User: The target is a DUF1694 domain-containing protein from Bacillota, and the sequence may cover just one domain of it. The binder is a 66-residue minibinder.
Target sequence: MTDKGELEAARRFGNQSELAKTLQVESGGLVPQLKRRERAQLLGQLRERVLWGVTKQALDSKAVHPAFVQALDSGRCERLLVRSDVITLAMSYVLQATAHHIPYTFVQSPEFTGDVTVVLVSDCPIEESHDPIIN
Starting binder, the first template: QRLYIQIVYLVKEPDGDEYSPVEREGFYTPDPDVIKIVRAAEAIREEIERENPGVIVYLAIDFYPN

Predicted structure:
């Protein structure tokens, strides 16, 4: 079913402006790869931009973690990232983002590693004061 | 609810160091089936990788609520 023409069209497009800014993945070619492992573990994000990261294990709960909801209420959220393979498990998080009028993005790459499947992205770099991972 | 949706594929060649620019689709839908859209886009990503061994495809599907 998938048309090879869609891949060729994607290559010809040549415009990745808002996606690159939003996901910050375009910098991979100009970044010396110093943060590659960190980004791979955080769905492409630098640690300083992650308010919370939610592991797949934590998604087994039906409820959105209270700390995540508190962060959504803060007004400093740029977007929600969800690894595309956990969409069914993560729908409660997507619904919370919708209720707060926060964009959400499903992402997938073979280069992603680790257990984090949902990332709440800050609109500005944050000071690291604790582990952002919700297990 | 009405959403603006963008679907973007970025590709990396087998021996490349960075993702190449790719086309994106943008459209509005008044009643999106989010799961269906994501699964369809993921199926396309998987087929591209299958048909082009070694090519790495990054998928991003943006949903902008009003």
């Amino acid at each position: 079913m998938t048309d090879k023409g869609e891949l060729e069209a994607a290559r010809r497009f040549g415009n990745q402006s808002e996606l690159a800014k939003t996901l910050q993945v375009e910098s991979g070619g100009l970044v010396p790869q110093l943060k590659r492992r960190e980004r791979a573990q955080l769905l492409g994000q630098l640690r300083e931009r992650v308010l919370w990261g939610v592991t797949k294990q934590a998604l087994d709960s039906k409820a959105v973690h209270p700390a995540f909801v508190q962060a959504l209420d803060s007004g400093r959220c740029e977007r929600l990232l969800v690894r595309s393979d956990v969409i069914t498990l993560a729908m409660s998080y997507v619904l919370q983002a919708t209720a707060h009028h926060i964009p959400y993005t499903f992402v997938q790459s073979p280069e992603f590693t680790g257990d984090v499947t949902v990332v709440l992205v800050s609109d500005c770099p944050i000071e690291e004061s604790h582990d952002p991972i919700i297990n | 609810q009405r959403l603006y949706i963008q679907i973007v594929y970025l590709v990396k060649e087998p021996d490349g160091d960075e993702y190449s620019p790719v086309e994106r689709e943008g459209f509005y839908t008044p009643d999106p089936d989010v799961i269906k859209i994501v699964r369809a886009a993921e199926a396309i990503r998987e087929e591209i990788e299958r048909e082009n061994p070694g090519v790495i495809v990054y998928l991003a599907i943006d949903f902008y609520p009003n």
Where on the target does the binder sit?

Reply: It sits along the target strand Y104 to Q108, whose edge is open to pairing. Around that strand lie greasy helix residues (L19, L23, I87, M91), the loop H101 to P103, the loop S109 to F112, and the charged residues R36, R79 and E111. In the starting design, binder strand 3 runs beside the target strand, with backbone hydrogen bonds from L59 to Q108, I61 to F106 and F63 to Y104. Binder helix 1 lays V34, I35 and V38 over F106 and I87. Every structure and every verdict here is a model's computed view of the interface, not a laboratory measurement.

User: Trial 1 combines E18→R, in a loop, with R24→N, on strand 2. What happens?

Reply: The pair is computed to be neutral, so the template stays. E18 has no steady target contact, and R18 only grazes the target's S27. R24 brushes the target's Q16, and N24 does little more, at N15 and Q16. The pose shifts, but both positions lie at the margin, which probably leaves a change of charge little to act on.

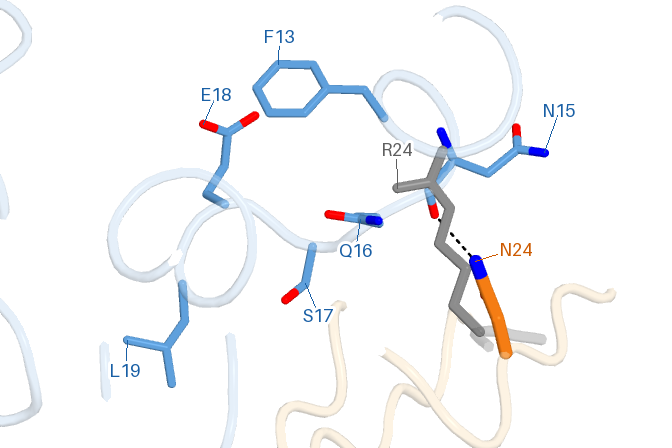
Close-up of R24→N, with the old side chain in gray, the new one in orange and target residues, including N15, Q16 and L19, in blue. Each close-up shows one of several predicted models, with close polar atoms joined by dashes; the text counts only contacts that most of the models share.

User: Trial 2 makes two mutations on strand 3, A60→E and F63→K. How does the template take them?

Reply: They are expected to hurt, and by a large margin; the template is kept. A60 lightly touches the target's T105, F106 and V107, while F63 packs on Y104 and F106 and pairs with Y104 through its backbone. With both mutations the model no longer places the binder with confidence, so no new contacts can be trusted. A likely reason is that lysine puts a charge where an aromatic ring had lain against aromatic residues, though A60→E may share the blame.

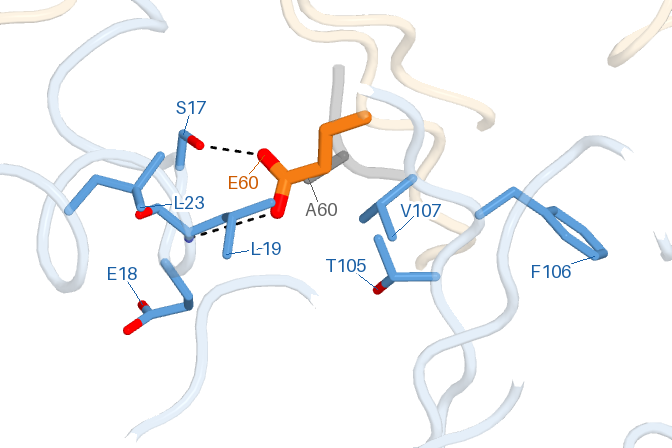
Close-up of A60→E, with the target's T105, F106 and V107 among the residues drawn.

User: Trial 3 joins V11→T on strand 1, E47→R on helix 1 and F63→L on strand 3. Does leucine serve at 63?

Reply: This version is a far poorer predicted binder, and the template does not change. Positions 11 and 47 have no steady target contact before or after. L63 still pairs with the target's Y104 and packs on Y104 and F106, but the pose shifts: Y64 comes off P103, and P65 comes off H101 and P103. Leucine is greasy but not aromatic, which may make it a weaker partner for those rings. The three mutations are not separated.

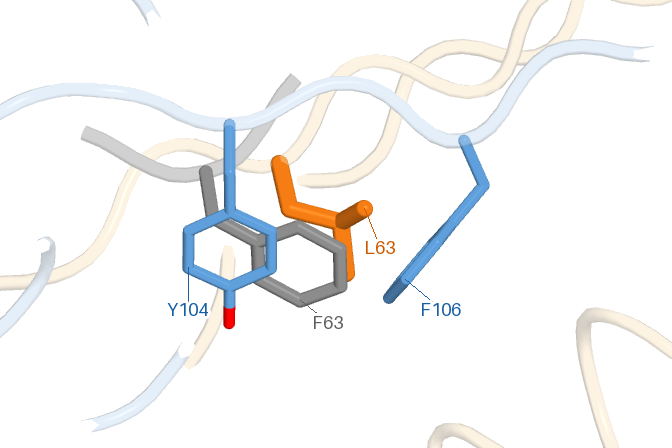
Close-up of F63→L beside the target's Y104 and F106.

User: Trial 4 has R45→Q and E47→D on helix 1, plus V57→L on strand 3. What changes?

Reply: Contacts change, but the ranking does not: the set is computed to be neutral and is not carried forward. R45 packs on the target's Q108, whereas the Q45 side chain hydrogen-bonds to that residue's backbone. Position 47 stays clear of the target. V57 grazes Q108 to P110, and the backbone of L57 hydrogen-bonds to S109. The R39 side chain also gains a bond to the backbone of S84. Glutamine is still polar, which may be why it can replace arginine here.

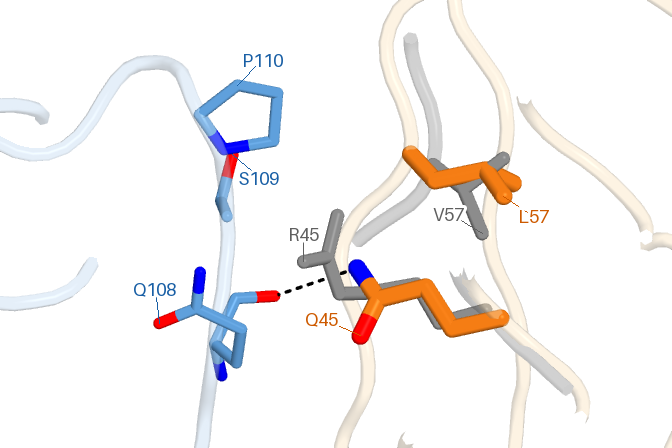
Close-up of V57→L and R45→Q, with the old binder laid onto the new pose and the target's Q108, S109 and P110 drawn.

User: Trial 5 pairs R45→K on helix 1 with I61→V on strand 3. Is a smaller residue at 61 tolerated?

Reply: The pair is expected to help, and both mutations enter the template. K45 still packs on the target's Q108 and keeps the positive charge. V61 keeps its backbone pairing with F106 but loses the side-chain packing that I61 had there. Y58 also leaves S109, while R39 gains its bond to the backbone of S84. That last gain appeared in trial 4 without any benefit, so the contacts do not really explain the improvement.

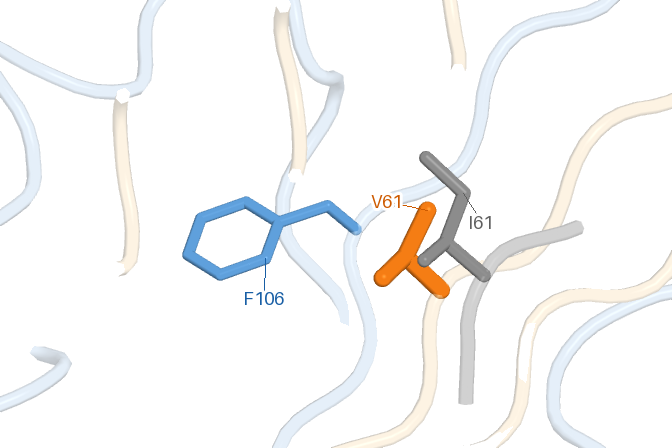
Close-up of I61→V next to the target's F106.

User: Trial 6 changes the binder's first stretch with Q1→M and L3→F, and adds S20→T on strand 2. What do they do?

Reply: This is a better predicted binder, and all three mutations join the template. Q1 has no steady contact, while M1 packs on the target's T98 and H101. L3 only skims Y104, while F3 packs on it. Position 20 stays without a steady contact, and D17 loses a salt bridge with R36. The likely gain is greasy and aromatic surface laid against Y104 and its neighbors, but the mutations are not tested singly.

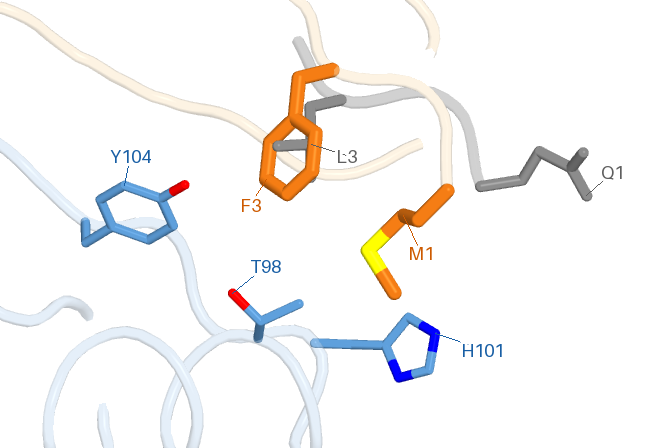
Close-up of Q1→M and L3→F, with the target's T98, H101 and Y104.

User: Trial 7 takes R24→K on strand 2, E49→Q on helix 1 and F63→Y on strand 3. Can tyrosine stand in for phenylalanine?

Reply: The combination is computed to be unfavorable, so the template holds. R24 now packs on the target's L19; the K24 side chain instead bonds to the backbone of N15 and packs on N15 and Q16. Position 49 only grazes P110 either way. Y63 keeps every listed contact of F63, with Y104 and F106. Elsewhere M1 leaves H101, V8 leaves L23 and I35 leaves I87, though D17 regains R36. The hydroxyl that tyrosine adds may sit poorly in a greasy spot, but the grouping leaves that open.

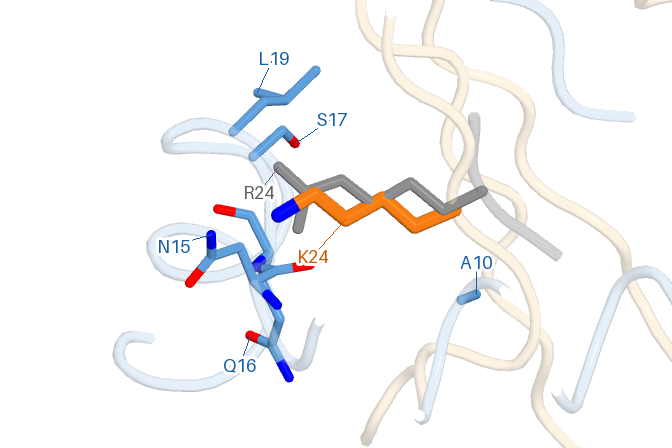
Close-up of R24→K, with the target's N15, Q16 and L19 among the residues drawn.

User: Trial 8 alters D17→E in a loop, P21→E on strand 2 and E49→Y on helix 1. Any effect?

Reply: None in the ranking, so the template stays as it is. E17 merely grazes the target's S27, where D17 had nothing steady. P21 packs on the target's A20, and E21 loses that. Y49 touches P110 as faintly as E49 did. As the pose shifts, V8 leaves L23, but K12 also moves away from R36, a residue of like charge. One loss and one relief may roughly cancel.

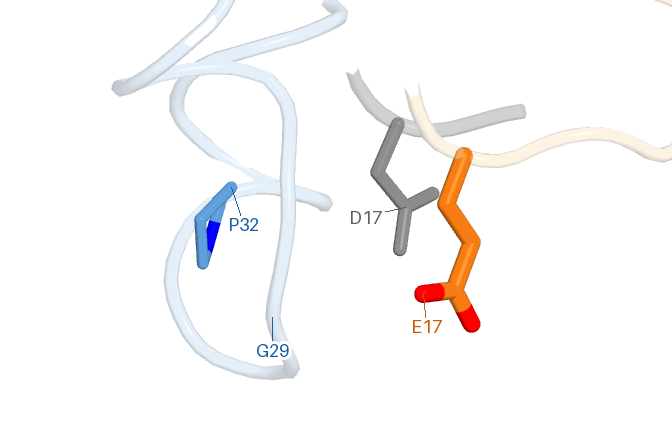
Close-up of D17→E, with the target's G29 and P32.

User: Trial 9 brings E18→D in a loop, with V57→L and V61→K on strand 3. Does lysine find partners at 61?

Reply: It finds several, yet the design is a far poorer predicted binder and the template is kept. K61 retains the backbone pairing with the target's F106, and its side chain also bonds to S84 and to the backbone of F106 and packs on F106. Meanwhile R39 loses its bond to S84 and V8 leaves L23. D18 and L57 have no steady contact. Longer contact lists do not guarantee a better ranking; a charge set against an aromatic residue is a plausible cost, though not an isolated one.

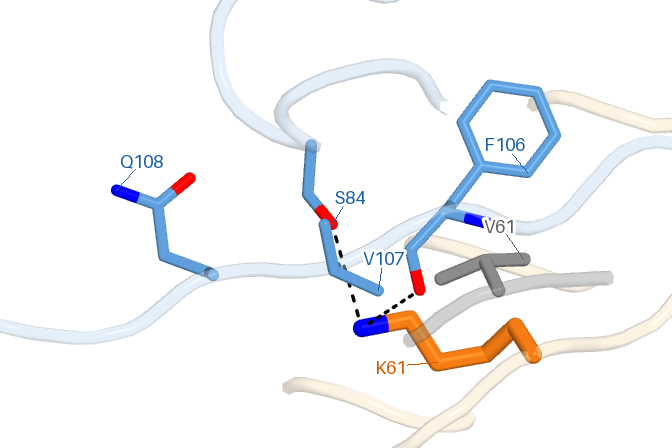
Close-up of V61→K, with the target's S84, F106, V107 and Q108.

User: Trial 10 puts together E18→R in a loop, R24→M on strand 2 and A40→Q on helix 1. What is the verdict?

Reply: The three are computed to make no real difference, and the template does not change. Positions 18 and 40 have no steady target contact before or after. R24 packs on the target's L19, while M24 packs on N15 and Q16. Y58 gains L23 as V8 loses it. Methionine is long and greasy enough to keep some packing, which fits the flat result.

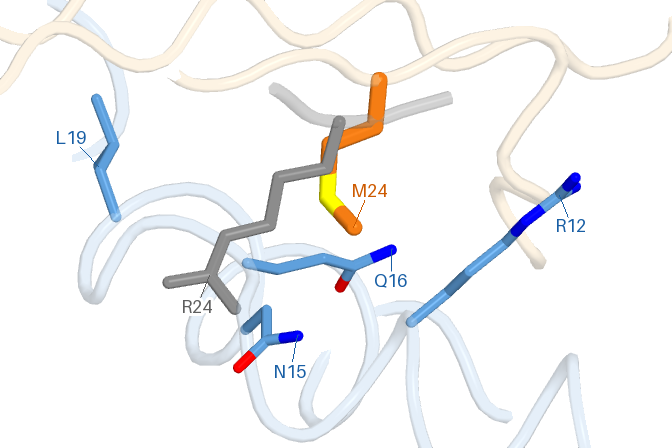
Close-up of R24→M, with the target's R12, N15, Q16 and L19.

User: Trial 11 changes three strand 3 residues: Y58→F, D62→Q and Y64→W. How do they fare?

Reply: They come out level with the template, which is retained. F58 packs more widely than Y58, reaching the target's L23, S27 and S109 as well as V107 and F112. D62 has a salt bridge with R79 and a hydrogen bond to T105; Q62 keeps the bond, packs on L19 and T105, and gives up the salt bridge. W64 packs on P103 just as Y64 did, and M1 leaves H101. Wider packing may offset the lost charge pairing.

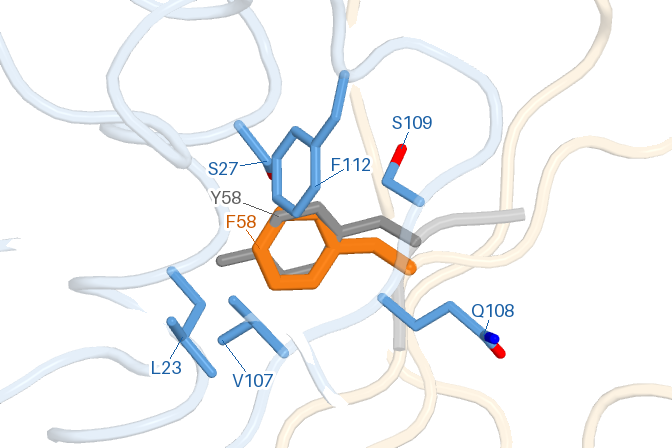
Close-up of Y58→F, with the target's L23, V107, S109 and F112 among the residues drawn.

User: Trial 12 includes V34→I and I44→R on helix 1 and D62→S on strand 3. Is the salt bridge at 62 needed?

Reply: Apparently not: this set is expected to help, and all three mutations move into the template. S62 loses the salt bridge with the target's R79 but keeps a hydrogen bond to T105 and packs on it. I34 packs on Y104 and F106, as V34 did, and position 44 has no steady target contact either way. Isoleucine's extra bulk may fill the space against those two rings better, but the contacts hardly change and no single mutation can be credited.

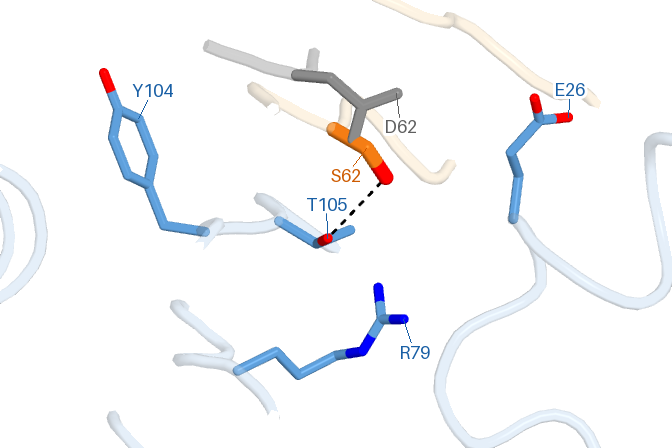
Close-up of D62→S, with the target's R79, Y104 and T105 among the residues drawn.

User: Trial 13 tries L10→V on strand 1, E23→W on strand 2 and, once more, F63→Y on strand 3. What follows?

Reply: A poorer predicted binder follows, and the template stands. V10 still packs on the target's L23. W23 picks up packing on the target's E6 and L7, where E23 had nothing steady. Y63 again matches F63 contact for contact. What goes is I35's packing on I87 and M91. Tyrosine at 63 has now been in two declining sets, which hints that its added polarity is unwelcome, without proving it.

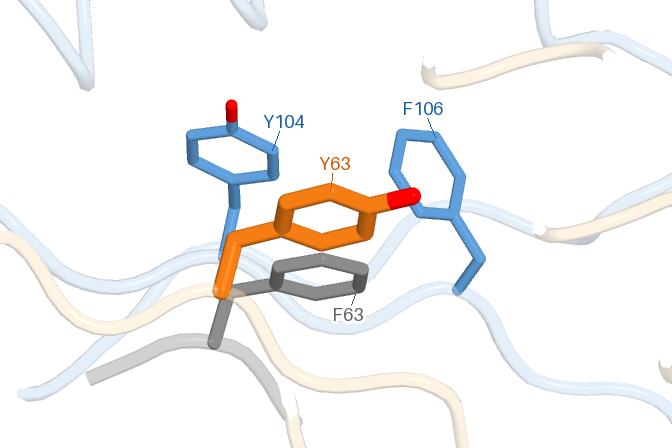
Close-up of F63→Y beside the target's Y104 and F106.

User: Trial 14 removes polar groups with Y19→L in a loop and R39→L on helix 1, and reverses a charge with R24→E on strand 2. What does that cost?

Reply: Nothing measurable in the prediction; the set is neutral and is not adopted. Y19 loses its hydrogen bond to the target's E111, R39 loses its side-chain bond to the backbone of S84, and R24 gives up packing on L19 for a faint touch at A10. In exchange, K12 packs on E111 and moves away from R36, and I34 reaches I87. Relief of like charges may help balance the losses.

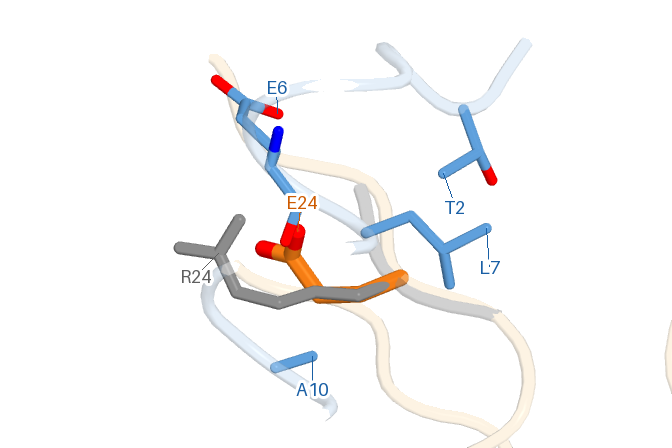
Close-up of R24→E, with the old binder laid onto the new pose and the target's T2, E6, L7 and A10 drawn.

User: Trial 15 has E23→T on strand 2, with L59→Y and V61→I on strand 3. Does more bulk along that strand pay?

Reply: It is computed to be strongly unfavorable, and the template is kept. Y59 keeps the backbone pairing with the target's Q108, packs on Q108 and S84, and bonds to S84. I61 keeps its pairing with F106, and position 23 has no steady contact. But R39 and E42 both lose their bonds to S84, and K45 leaves Q108. The larger tyrosine may crowd out the helix's contacts, though the other two mutations cannot be cleared.

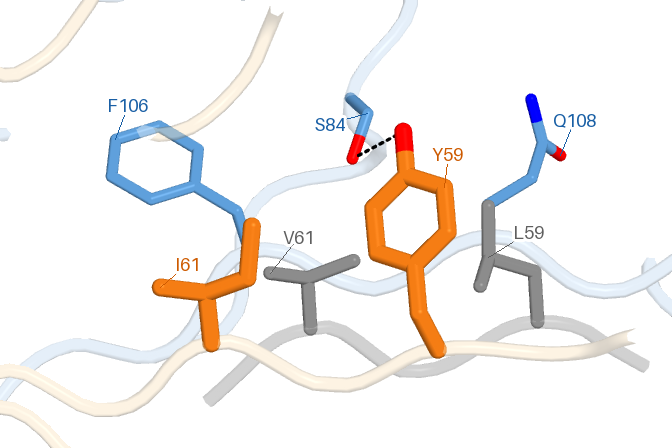
Close-up of L59→Y and V61→I, with the target's S84, F106 and Q108.

User: Trial 16 sets Y4→F on strand 1 alongside I35→V and V38→K on helix 1. How does the helix cope?

Reply: Not well: the set is expected to hurt, and the template remains. I35 packs on the target's I87 and M91, while the shorter V35 has no steady contact. V38 packs on I87 and F106; K38 keeps I87, adds S84 and loses F106. F3 and I34 also come off Y104. Position 4 has no steady contact. Less greasy surface plus a charge among greasy residues is a reasonable explanation.

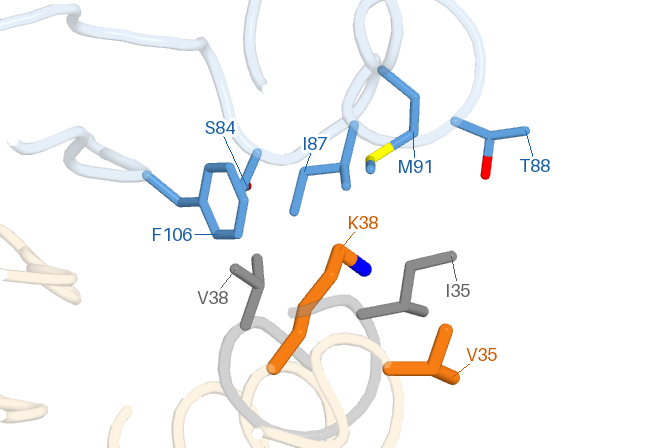
Close-up of V38→K and I35→V, with the target's S84, I87, M91 and F106 among the residues drawn.

User: Trial 17 covers R24→L on strand 2, E49→D on helix 1 and P65→G near the end of strand 3. Does the proline matter?

Reply: Not visibly, since the design ranks level with the template, which stays. P65 packs on the target's H101, I102 and P103, and G65, with no side chain to offer, loses all of that. L24 packs on F13 instead of L19, and D49 loses a faint touch on P110. Y58 gains packing on the target's E26, and L59 on Q108. Those gains may compensate for the proline.

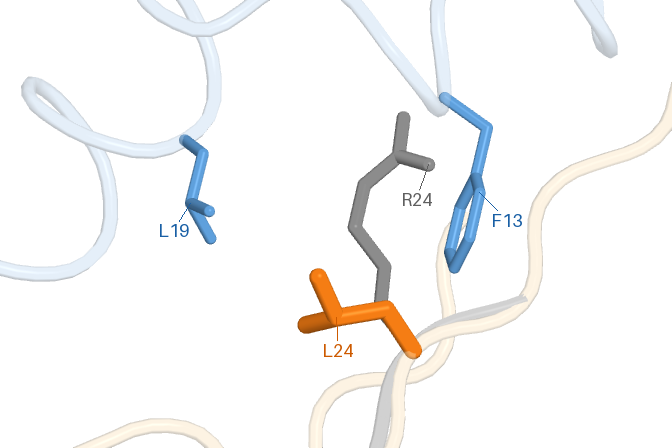
Close-up of R24→L, with the old binder laid onto the new pose and the target's F13 and L19 drawn.

User: Trial 18 combines F3→T and K12→Q on strand 1 with L59→R on strand 3. What is the result?

Reply: A far poorer predicted binder, so the template is unchanged. T3 loses the packing on the target's Y104. K12 has a salt bridge with E111 despite lying near R36; Q12 only grazes E111. R59 bonds to S84 and Q108, but the backbone pairing with Q108 is gone, as are the bonds from R39 and E42 to S84. Losing strand pairing and an aromatic contact together could explain much of the drop, without assigning shares.

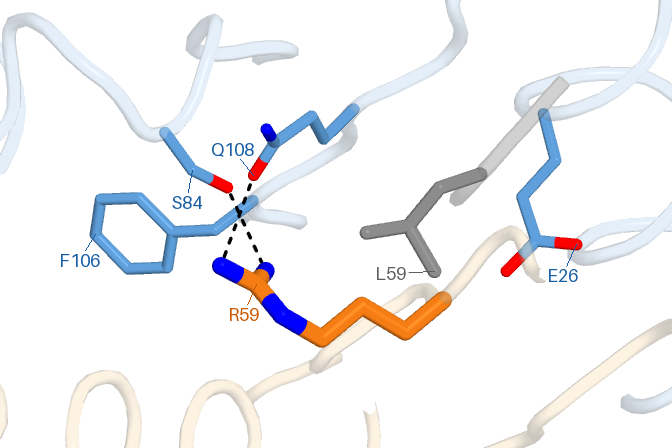
Close-up of L59→R, with the target's S84, F106 and Q108 among the residues drawn.

User: Which design is best overall?

Reply: The template adopted in trial 12. It carries Q1→M, L3→F, S20→T, V34→I, I44→R, R45→K, I61→V and D62→S, and it is a far better predicted binder than the starting design.
Best design: MRFYIQIVYLVKEPDGDEYTPVEREGFYTPDPDIIKIVRAAEARKEEIERENPGVIVYLAVSFYPN

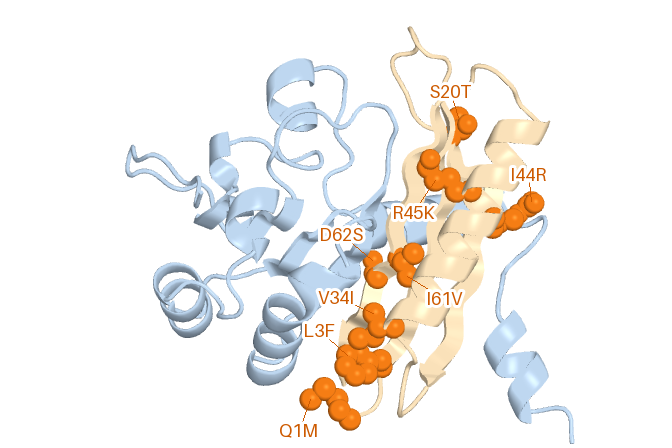
The whole final complex, with the target in pale blue, the binder in pale orange and the side chains that differ from the start as orange spheres.

User: What does this target want from a binder?

Reply: Above all, the predictions favor a strand paired with Y104 to Q108. Positions 59, 61 and 63 carry it. Leucine is favored at 59, since the sets with tyrosine or arginine there fall far. At 61, valine came in with a gain, while the sets with lysine or isoleucine drop sharply. At 63, phenylalanine looks best: every set that replaces it declines, even when the contacts survive. All these changes came in company, so the blame stays shared.

Around the strand, the predictions favor greasy side chains: methionine at 1 and phenylalanine at 3, near T98, H101 and Y104, and isoleucine at 34 and 35 with valine at 38, over Y104, F106, I87 and M91. A small polar residue suits 62, where serine keeps T105 without needing R79. Lysine at 45 works beside Q108, and lysine at 12 can pair with E111, though R36 is close by.

Other places are forgiving. Position 24 accepts several kinds of side chain, and sets that lose the hydrogen bonds of Y19 and R39, or the packing of P65, still rank level. What to avoid is charge beside F106 and Y104, bulk or charge at 59, and the assumption that more contacts mean better predicted binding.